Substitutions in a minibinder against lumazine synthase

The target was bacterial 6,7-dimethyl-8-ribityllumazine synthase.

Target sequence: MTVFEGNFTEDISSLRFAIVIGRFNDLVTDKLLSGCQDCLKRHGVDVNPDGTQVDYIWVPGSFEVPMVARQVALSHRYDAVICLGAIIRGQTPHFDYVAAEAAKGIAAAAFQTGVPVVFGILTTDTLQQALERAGIKSNLGWNYGLSALEMASLMRQLRPRNEDKPLELLENNPQQALMEG

Starting minibinder sequence: SLEDLTDEQLAAIIRGELQFAIEQKGKDIDAYNRGQTAVANRAEVLASRYDEQVRRDMEAAIQEAKDHGLDDVVALLELLLEDGKEKAERRANQ

The two are predicted to dock like this:
Amino acid sequence: MTVFEGNFTEDISSLRFAIVIGRFNDLVTDKLLSGCQDCLKRHGVDVNPDGTQVDYIWVPGSFEVPMVARQVALSHRYDAVICLGAIIRGQTPHFDYVAAEAAKGIAAAAFQTGVPVVFGILTTDTLQQALERAGIKSNLGWNYGLSALEMASLMRQLRPRNEDKPLELLENNPQQALMEG
Amino acid sequence: SLEDLTDEQLAAIIRGELQFAIEQKGKDIDAYNRGQTAVANRAEVLASRYDEQVRRDMEAAIQEAKDHGLDDVVALLELLLEDGKEKAERRANQ
Repeated sequence: MTVFEGNFTEDISSLRFAIVIGRFNDLVTDKLLSGCQDCLKRHGVDVNPDGTQVDYIWVPGSFEVPMVARQVALSHRYDAVICLGAIIRGQTPHFDYVAAEAAKGIAAAAFQTGVPVVFGILTTDTLQQALERAGIKSNLGWNYGLSALEMASLMRQLRPRNEDKPLELLENNPQQALMEG
Repeated sequence: SLEDLTDEQLAAIIRGELQFAIEQKGKDIDAYNRGQTAVANRAEVLASRYDEQVRRDMEAAIQEAKDHGLDDVVALLELLLEDGKEKAERRANQ
């Protein structure tokens, strides 16, 4: 019997992330991105846009995030996809519709692909509330980065064994091969 | 870029954008929201450069918003000014 949980001690240099960011309300979303990058960087991820570990995909707003996140997840090039955006009742046209479709679409993308898709879209009543949570009193972007790291680690442990592993490795160390899955 | 503007230019733009928001309050909610966002964008940069003159300029904008009943703009500006002050104090202590 094995306990599976995400951790932050794996070979971080092998992890790949995509960050899908809504440009609408960029005062907020830029700060979310900064917090997310800070978290990833402090855990050893190369967050340089010119590097190989993190791809950055900018979209017009939170409504467009789920479809792009799904397409990115379907590529299976990433250990996790992080969705960042801000939906503010007083600033976002059609607030209730955009918020509902973003949440549903991101959940569906993760379920349909088996790739972690982190829901990092703030939904608030005011711009002040969003700013408080995106850099002033806290930065939820950090928490979304941490969730992506944890889920990437967890899903690697749960990956089906034997599909891409050499038979020789399994024969020589069956207990280790079972745990590395 | 907003970062290329001087403190004096930022303060002047904030005053103009605040006047626009005052004029739109209760008339055109989309225009008011755009004005609020424009004020917040510039005030965030100005507050990040916190000094005694910035404090005075930001407090003047806060008072103008108070005089016209723009409680949401007051809350925004006070949040940004306090954040800027706290960040400036951390830099001075390092």

All structures and binding effects described here were inferred by computation, and none was observed in an experiment.

Introducing A40L into the starting binder sharply lowered its predicted affinity for the target. Ala40, on the binder's second helix, had only grazed target Leu27 and Leu127, and with leucine there the binder could no longer be placed on the target with confidence. A larger hydrophobic residue looks attractive beside two leucines, but the likely reading is that there was too little room for one. The starting sequence remained the working design.

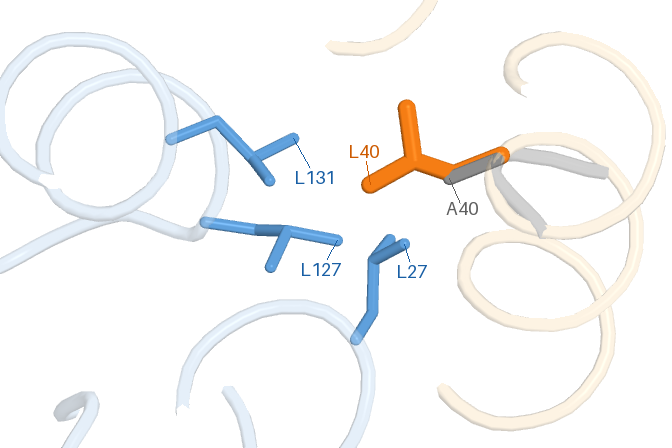
The A40L variant laid onto the earlier design's pose, with the old side chain in gray, the new one in orange, and target Leu27, Leu127 and Leu131 in blue. These views use one predicted model apiece and draw its polar contacts as dashes; only those that persist from model to model count as bonds in the text.

As far as predicted binding went, D83L was severely detrimental. Asp83, on the binder's fourth helix, had rested against Ile136 in a target loop, whereas the leucine candidate had no reliable binding position. Leucine would ordinarily suit an isoleucine neighbour, so that contact does not explain the loss, although the site may need some polar character. Asp83 was retained.

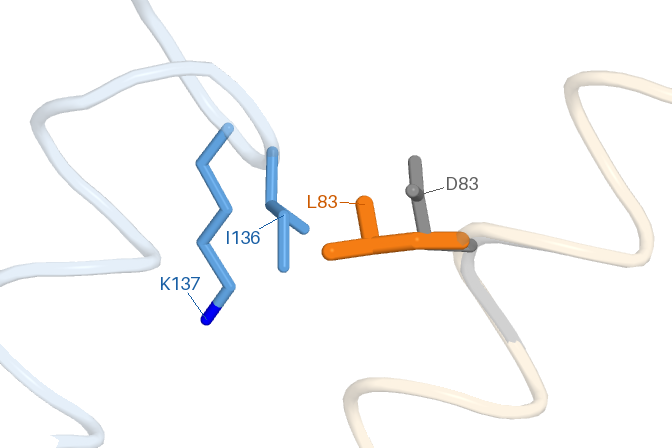
The D83L variant superimposed on the earlier design's pose, beside target Ile136 and Lys137.

With L76I/L79H, modelled binding went down steeply. Both positions lie on the binder's fourth helix, where Leu76 had lain against target Leu127 and Gln128, and Leu79 against target Glu132 and Ile136. The candidate gave no trustworthy complex and was dropped. Isoleucine altered the shape of one hydrophobic side chain and histidine made the other more polar, but this pair could not show how much each mattered.

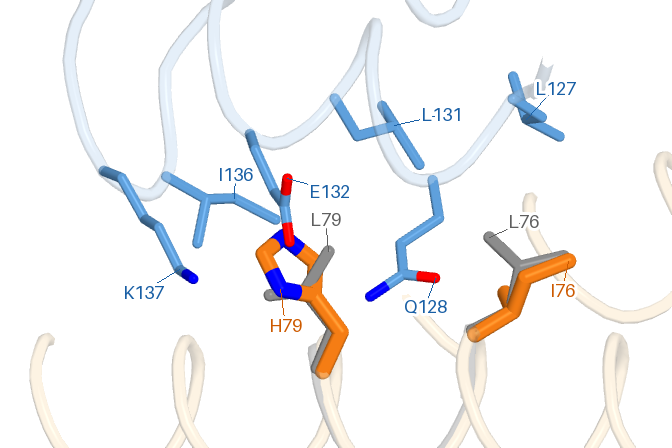
The L76I/L79H variant on the earlier design's pose, with target Leu127, Gln128, Leu131, Glu132, Ile136 and Lys137.

The L80G/D83Y candidate was classed by the prediction as strongly affinity-reducing. In the working design, Leu80 on the fourth helix just brushed target Ile136, and binder Asp83 sat against the same residue. After the substitutions, the binder's placement became uncertain. Glycine removes side-chain packing and tends to destabilize a helix, while tyrosine adds considerable bulk, so either could have been responsible. Neither was carried forward.

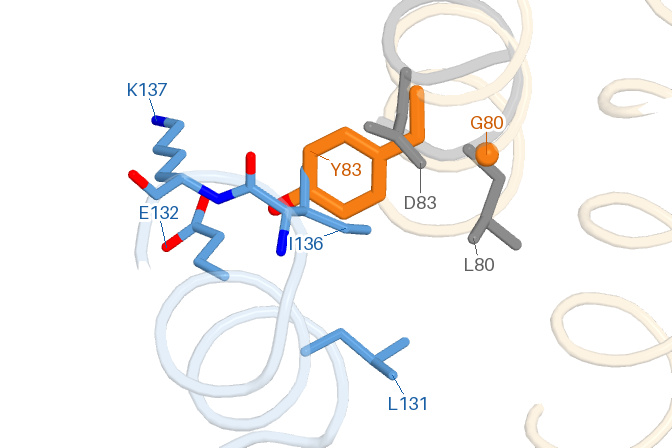
The L80G/D83Y variant overlaid on the earlier design's pose, near target Leu131, Glu132, Ile136 and Lys137.

What L76A did to computed binding, relative to the working design, was reduce it greatly. Binder Leu76 had contacted Leu127 and Gln128 on a target helix, and trimming it to a methyl group left no convincing bound arrangement. Alanine is very comfortable in a helix, so the loss more plausibly came from missing nonpolar bulk than from a disturbed backbone. Leu76 stayed in place.

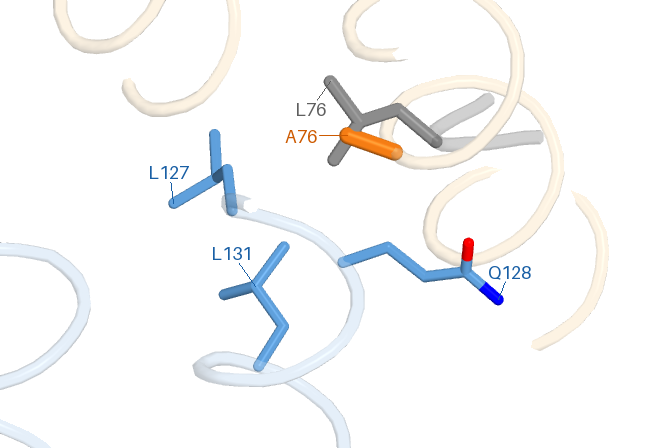
The L76A substitution beside target Leu127, Gln128 and Leu131.

Introducing Q36Y/D83V lowered the expected affinity by a wide margin. Gln36 on the binder's second helix had made a hydrogen bond to Gln91 in a target loop, while binder Asp83 had met target Ile136. No dependable complex emerged, and the pair was set aside. Tyrosine may have been unable to reproduce the glutamine's hydrogen bond, and valine is both nonpolar and a poor helix former, but their effects could not be separated.

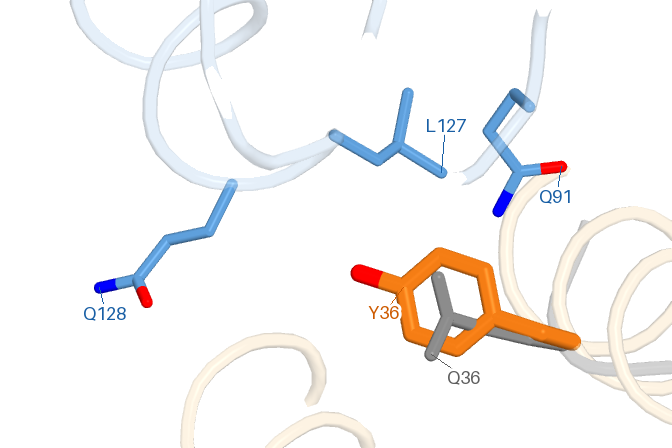
The Q36Y substitution, with the variant laid onto the earlier design's pose, near target Gln91, Leu127 and Gln128.

For binding to the target, N33L/A40G was predicted to be highly detrimental. On the binder's second helix, Asn33 had hydrogen-bonded to the backbone of target Gly90 and leaned on target Gln91, and Ala40 had lightly touched target Leu27 and Leu127. The candidate could not be positioned reliably. A leucine side chain cannot form that hydrogen bond, and glycine may have loosened the helix, so there were plausible causes at both sites. The working design was unchanged.

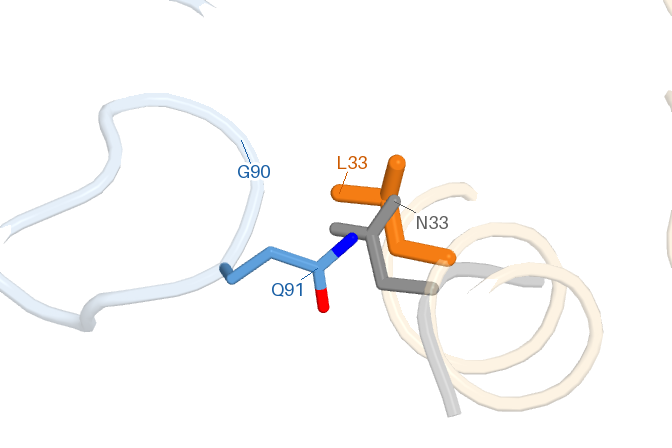
The N33L substitution, with the variant placed on the earlier design's pose, beside target Gly90 and Gln91.

With E44Y, predicted binding went up. Glu44 on the binder's second helix had contacted target Leu27 and formed a salt bridge with target Lys31. Tyrosine gave up the charge pairing but lay against both residues and also reached target Leu131 and Ile136. Elsewhere, the hydrogen bond between binder Thr37 and target Gln91 disappeared. An aromatic ring covering these aliphatic side chains, presumably including the hydrocarbon stem of the lysine, was apparently worth more than the lost polar interactions. This candidate became the working design.

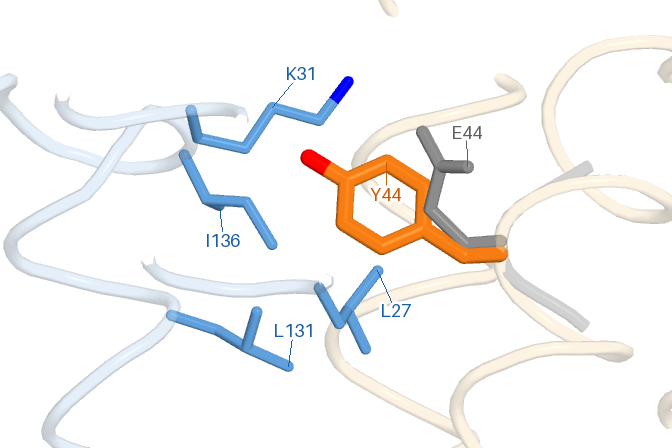
The E44Y substitution among target Leu27, Lys31, Leu131 and Ile136.

On that background, N41K was computed to be affinity-enhancing. Asn41, a turn from Tyr44 on the binder's second helix, had rested on target Leu27. Lysine preserved that contact and added a salt bridge to target Asp26. It seems well matched to this spot, having a hydrocarbon chain to lay against the leucine and a positive tip for the adjacent carboxylate. N41K joined E44Y in the working design.

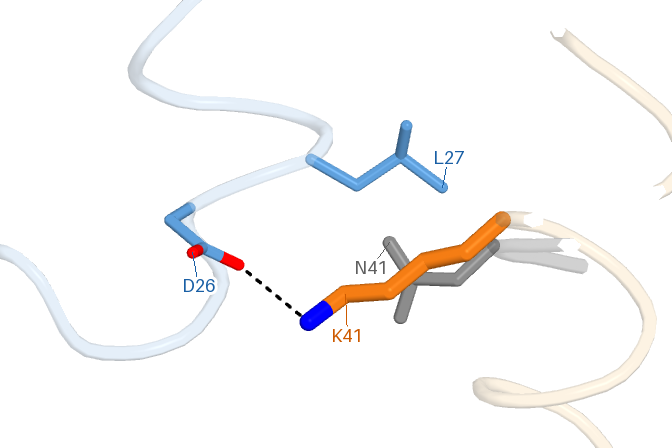
The N41K substitution next to target Asp26 and Leu27.

The effect of A43V, relative to the working design, was to reduce modelled binding. Neither alanine nor valine at this position on the binder's second helix made a persistent contact with the target. The hydrogen bond from binder Thr37 to target Gln91 returned, yet the candidate still ranked lower, so the contacts do not account for the result. Valine's weaker preference for helices is one possible cause. Ala43 was kept.

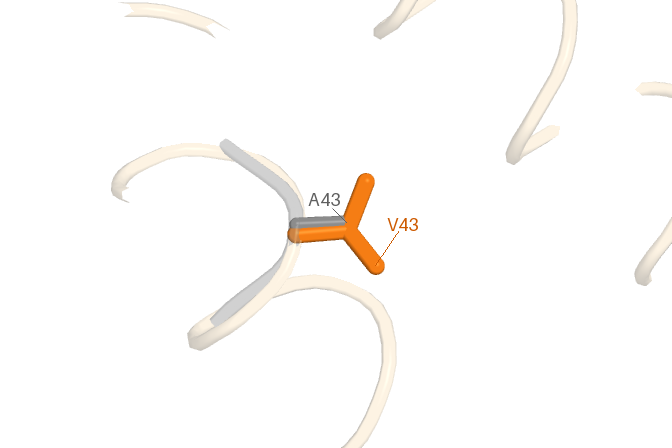
The A43V substitution, with no target residue near enough to be drawn.

Introducing L79N into the binder caused a large fall in predicted affinity. Leu79 on the fourth helix had been seated against target Glu132 and Ile136, and with asparagine there was no well-defined way of binding. Asparagine is not much smaller than leucine but is polar and less favorable in a helix, which suggests that this site depended on nonpolar packing. The earlier loss with L76I/L79H fits that reading, and Leu79 was retained.

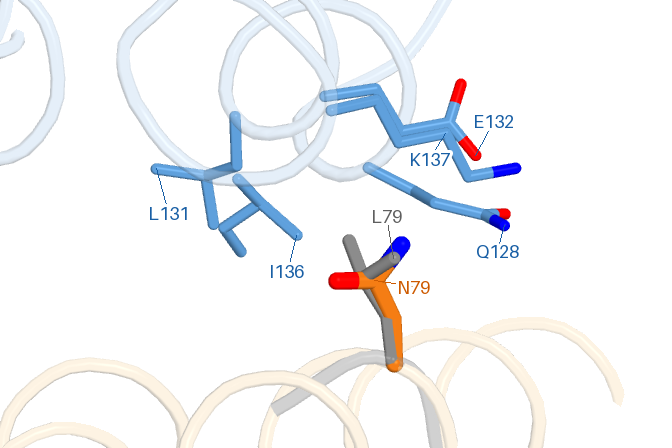
The L79N variant laid onto the earlier design's pose, with target Gln128, Leu131, Glu132, Ile136 and Lys137.

As far as computed binding went, K41V was detrimental. Valine on the binder's second helix still contacted target Leu27, as Lys41 had, but the salt bridge to target Asp26 was gone. Both asparagine and valine had now touched that leucine and ranked below lysine, pointing to the positive charge as the likely advantage. Lys41 remained in the working design.

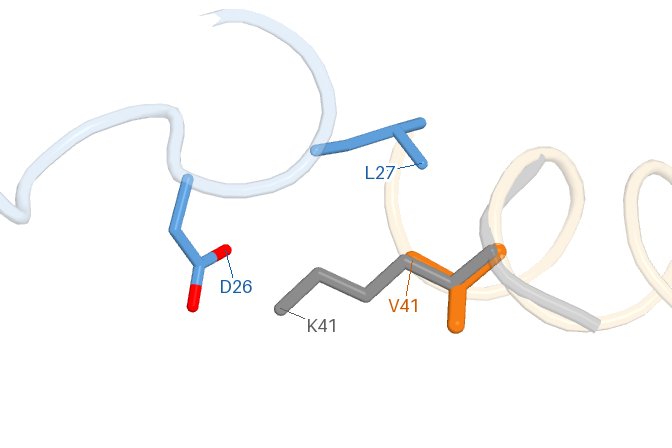
The K41V substitution beside target Asp26 and Leu27.

With D30Q/D83H, expected binding went up. Position 30 on the binder's second helix had no lasting target contact as either aspartate or glutamine, and His83 on the fourth helix lay against target Ile136 as Asp83 had. The contacts therefore offer no clear explanation. Histidine provides a flat packing surface while remaining polar, which might distinguish it from the leucine tried there earlier, and the pair also removed two negative charges from the binder. Neither substitution was tested alone, so neither can take the credit. Both were carried forward.

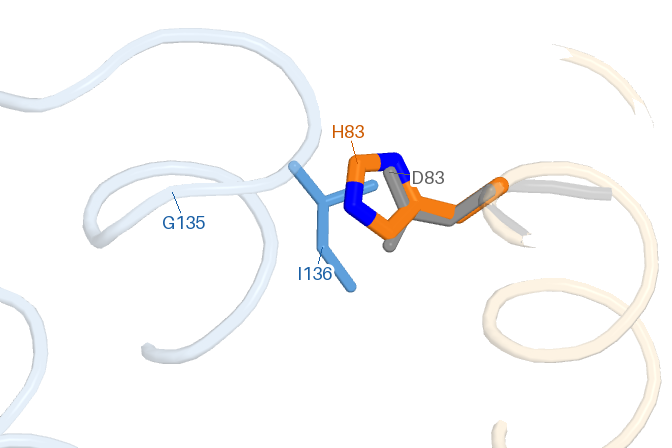
The D83H substitution near target Gly135 and Ile136.

The I13E/L76V candidate was classed as affinity-enhancing in the prediction. Position 13, on the binder's first helix, made no consistent contact with the target before or after. On the fourth helix, Val76 maintained the leucine's contacts with target Leu127 and Gln128, and neighbouring binder Ala75 now met target Gln128 as well. Valine may have let the helix settle closer while retaining the bulk that alanine had lacked at position 76, though a contribution from I13E cannot be excluded. Both substitutions entered the working design.

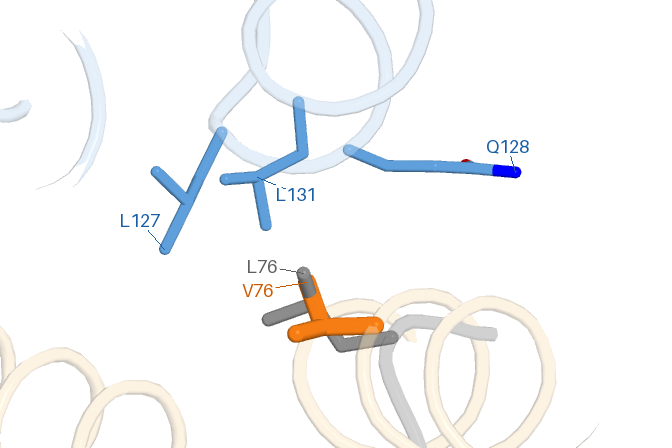
The L76V substitution against target Leu127, Gln128 and Leu131.

What K41E did to predicted binding was weaken it greatly. Binder Lys41 had paired with target Asp26 and lain along target Leu27. With glutamate, the binder adopted a different pose, in which Glu41 only skimmed target Gln91 and Leu127. In the original arrangement the new carboxylate would have been near target Asp26, and that repulsion probably explains why reversing the charge cost more than removing it with valine. The substitution was not kept.

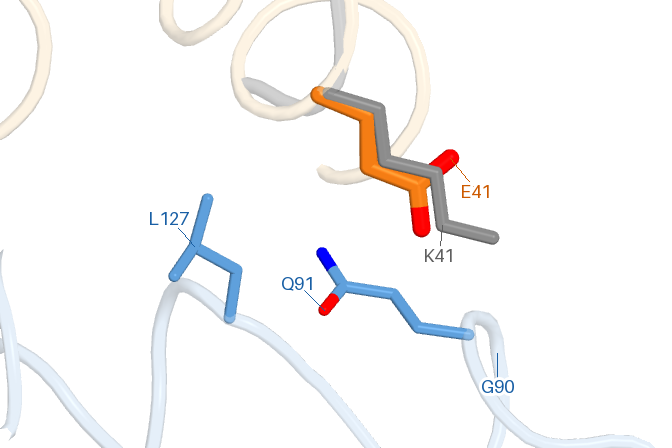
The K41E substitution, with the old binder laid onto the new pose, near target Gly90, Gln91 and Leu127.

The highest-ranked design of the series carried I13E/D30Q/N41K/E44Y/L76V/D83H. Its predicted binding was far better than that of the starting sequence, and its interface was modelled with confidence.

Final minibinder sequence: SLEDLTDEQLAAEIRGELQFAIEQKGKDIQAYNRGQTAVAKRAYVLASRYDEQVRRDMEAAIQEAKDHGLDDVVAVLELLLEHGKEKAERRANQ

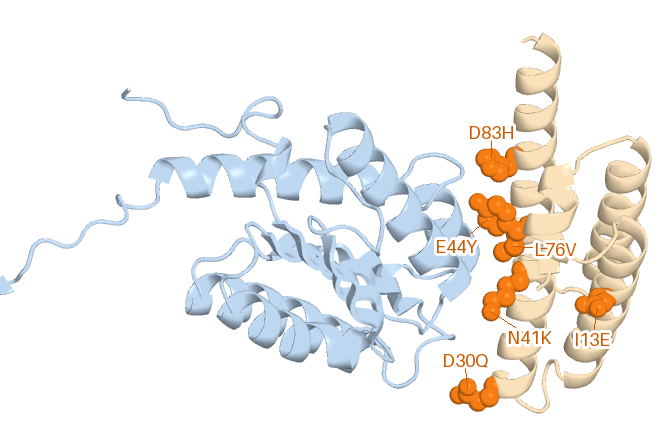
The whole final complex, with the target in pale blue, the binder in pale orange, and the side chains that differ from the start as orange spheres.

Taken together, the predictions favored a binder that engaged this target through its second and fourth helices. On the second helix, the clearest preferences were for tyrosine at position 44, covering target Leu27, Lys31, Leu131 and Ile136, and a long, positively charged side chain at 41, pairing with target Asp26. The amides of binder Asn33 and Gln36 supplied hydrogen bonds to the target loop at Gly90 and Gln91, although each was replaced only alongside another substitution. Alanine was preferred to the alternatives tried at binder positions 40 and 43.

On the fourth helix, the predictions favored a medium-sized aliphatic residue at 76 against target Leu127 and Gln128, with Ala75 beside it, and leucine at 79 against target Glu132 and Ile136. Binder position 83 appeared to suit a polar residue able to lie against target Ile136. The best design used Val76 and His83, with the reservation that each arrived together with a second substitution.

The predictions argued against leucine at binder positions 40 or 83, valine at 43, alanine at 76, a polar residue at 79, and losing or especially reversing the positive charge at 41. Added hydrophobic bulk was thus favored only selectively, most clearly at position 44, where a ring could reach across the target's nonpolar side chains.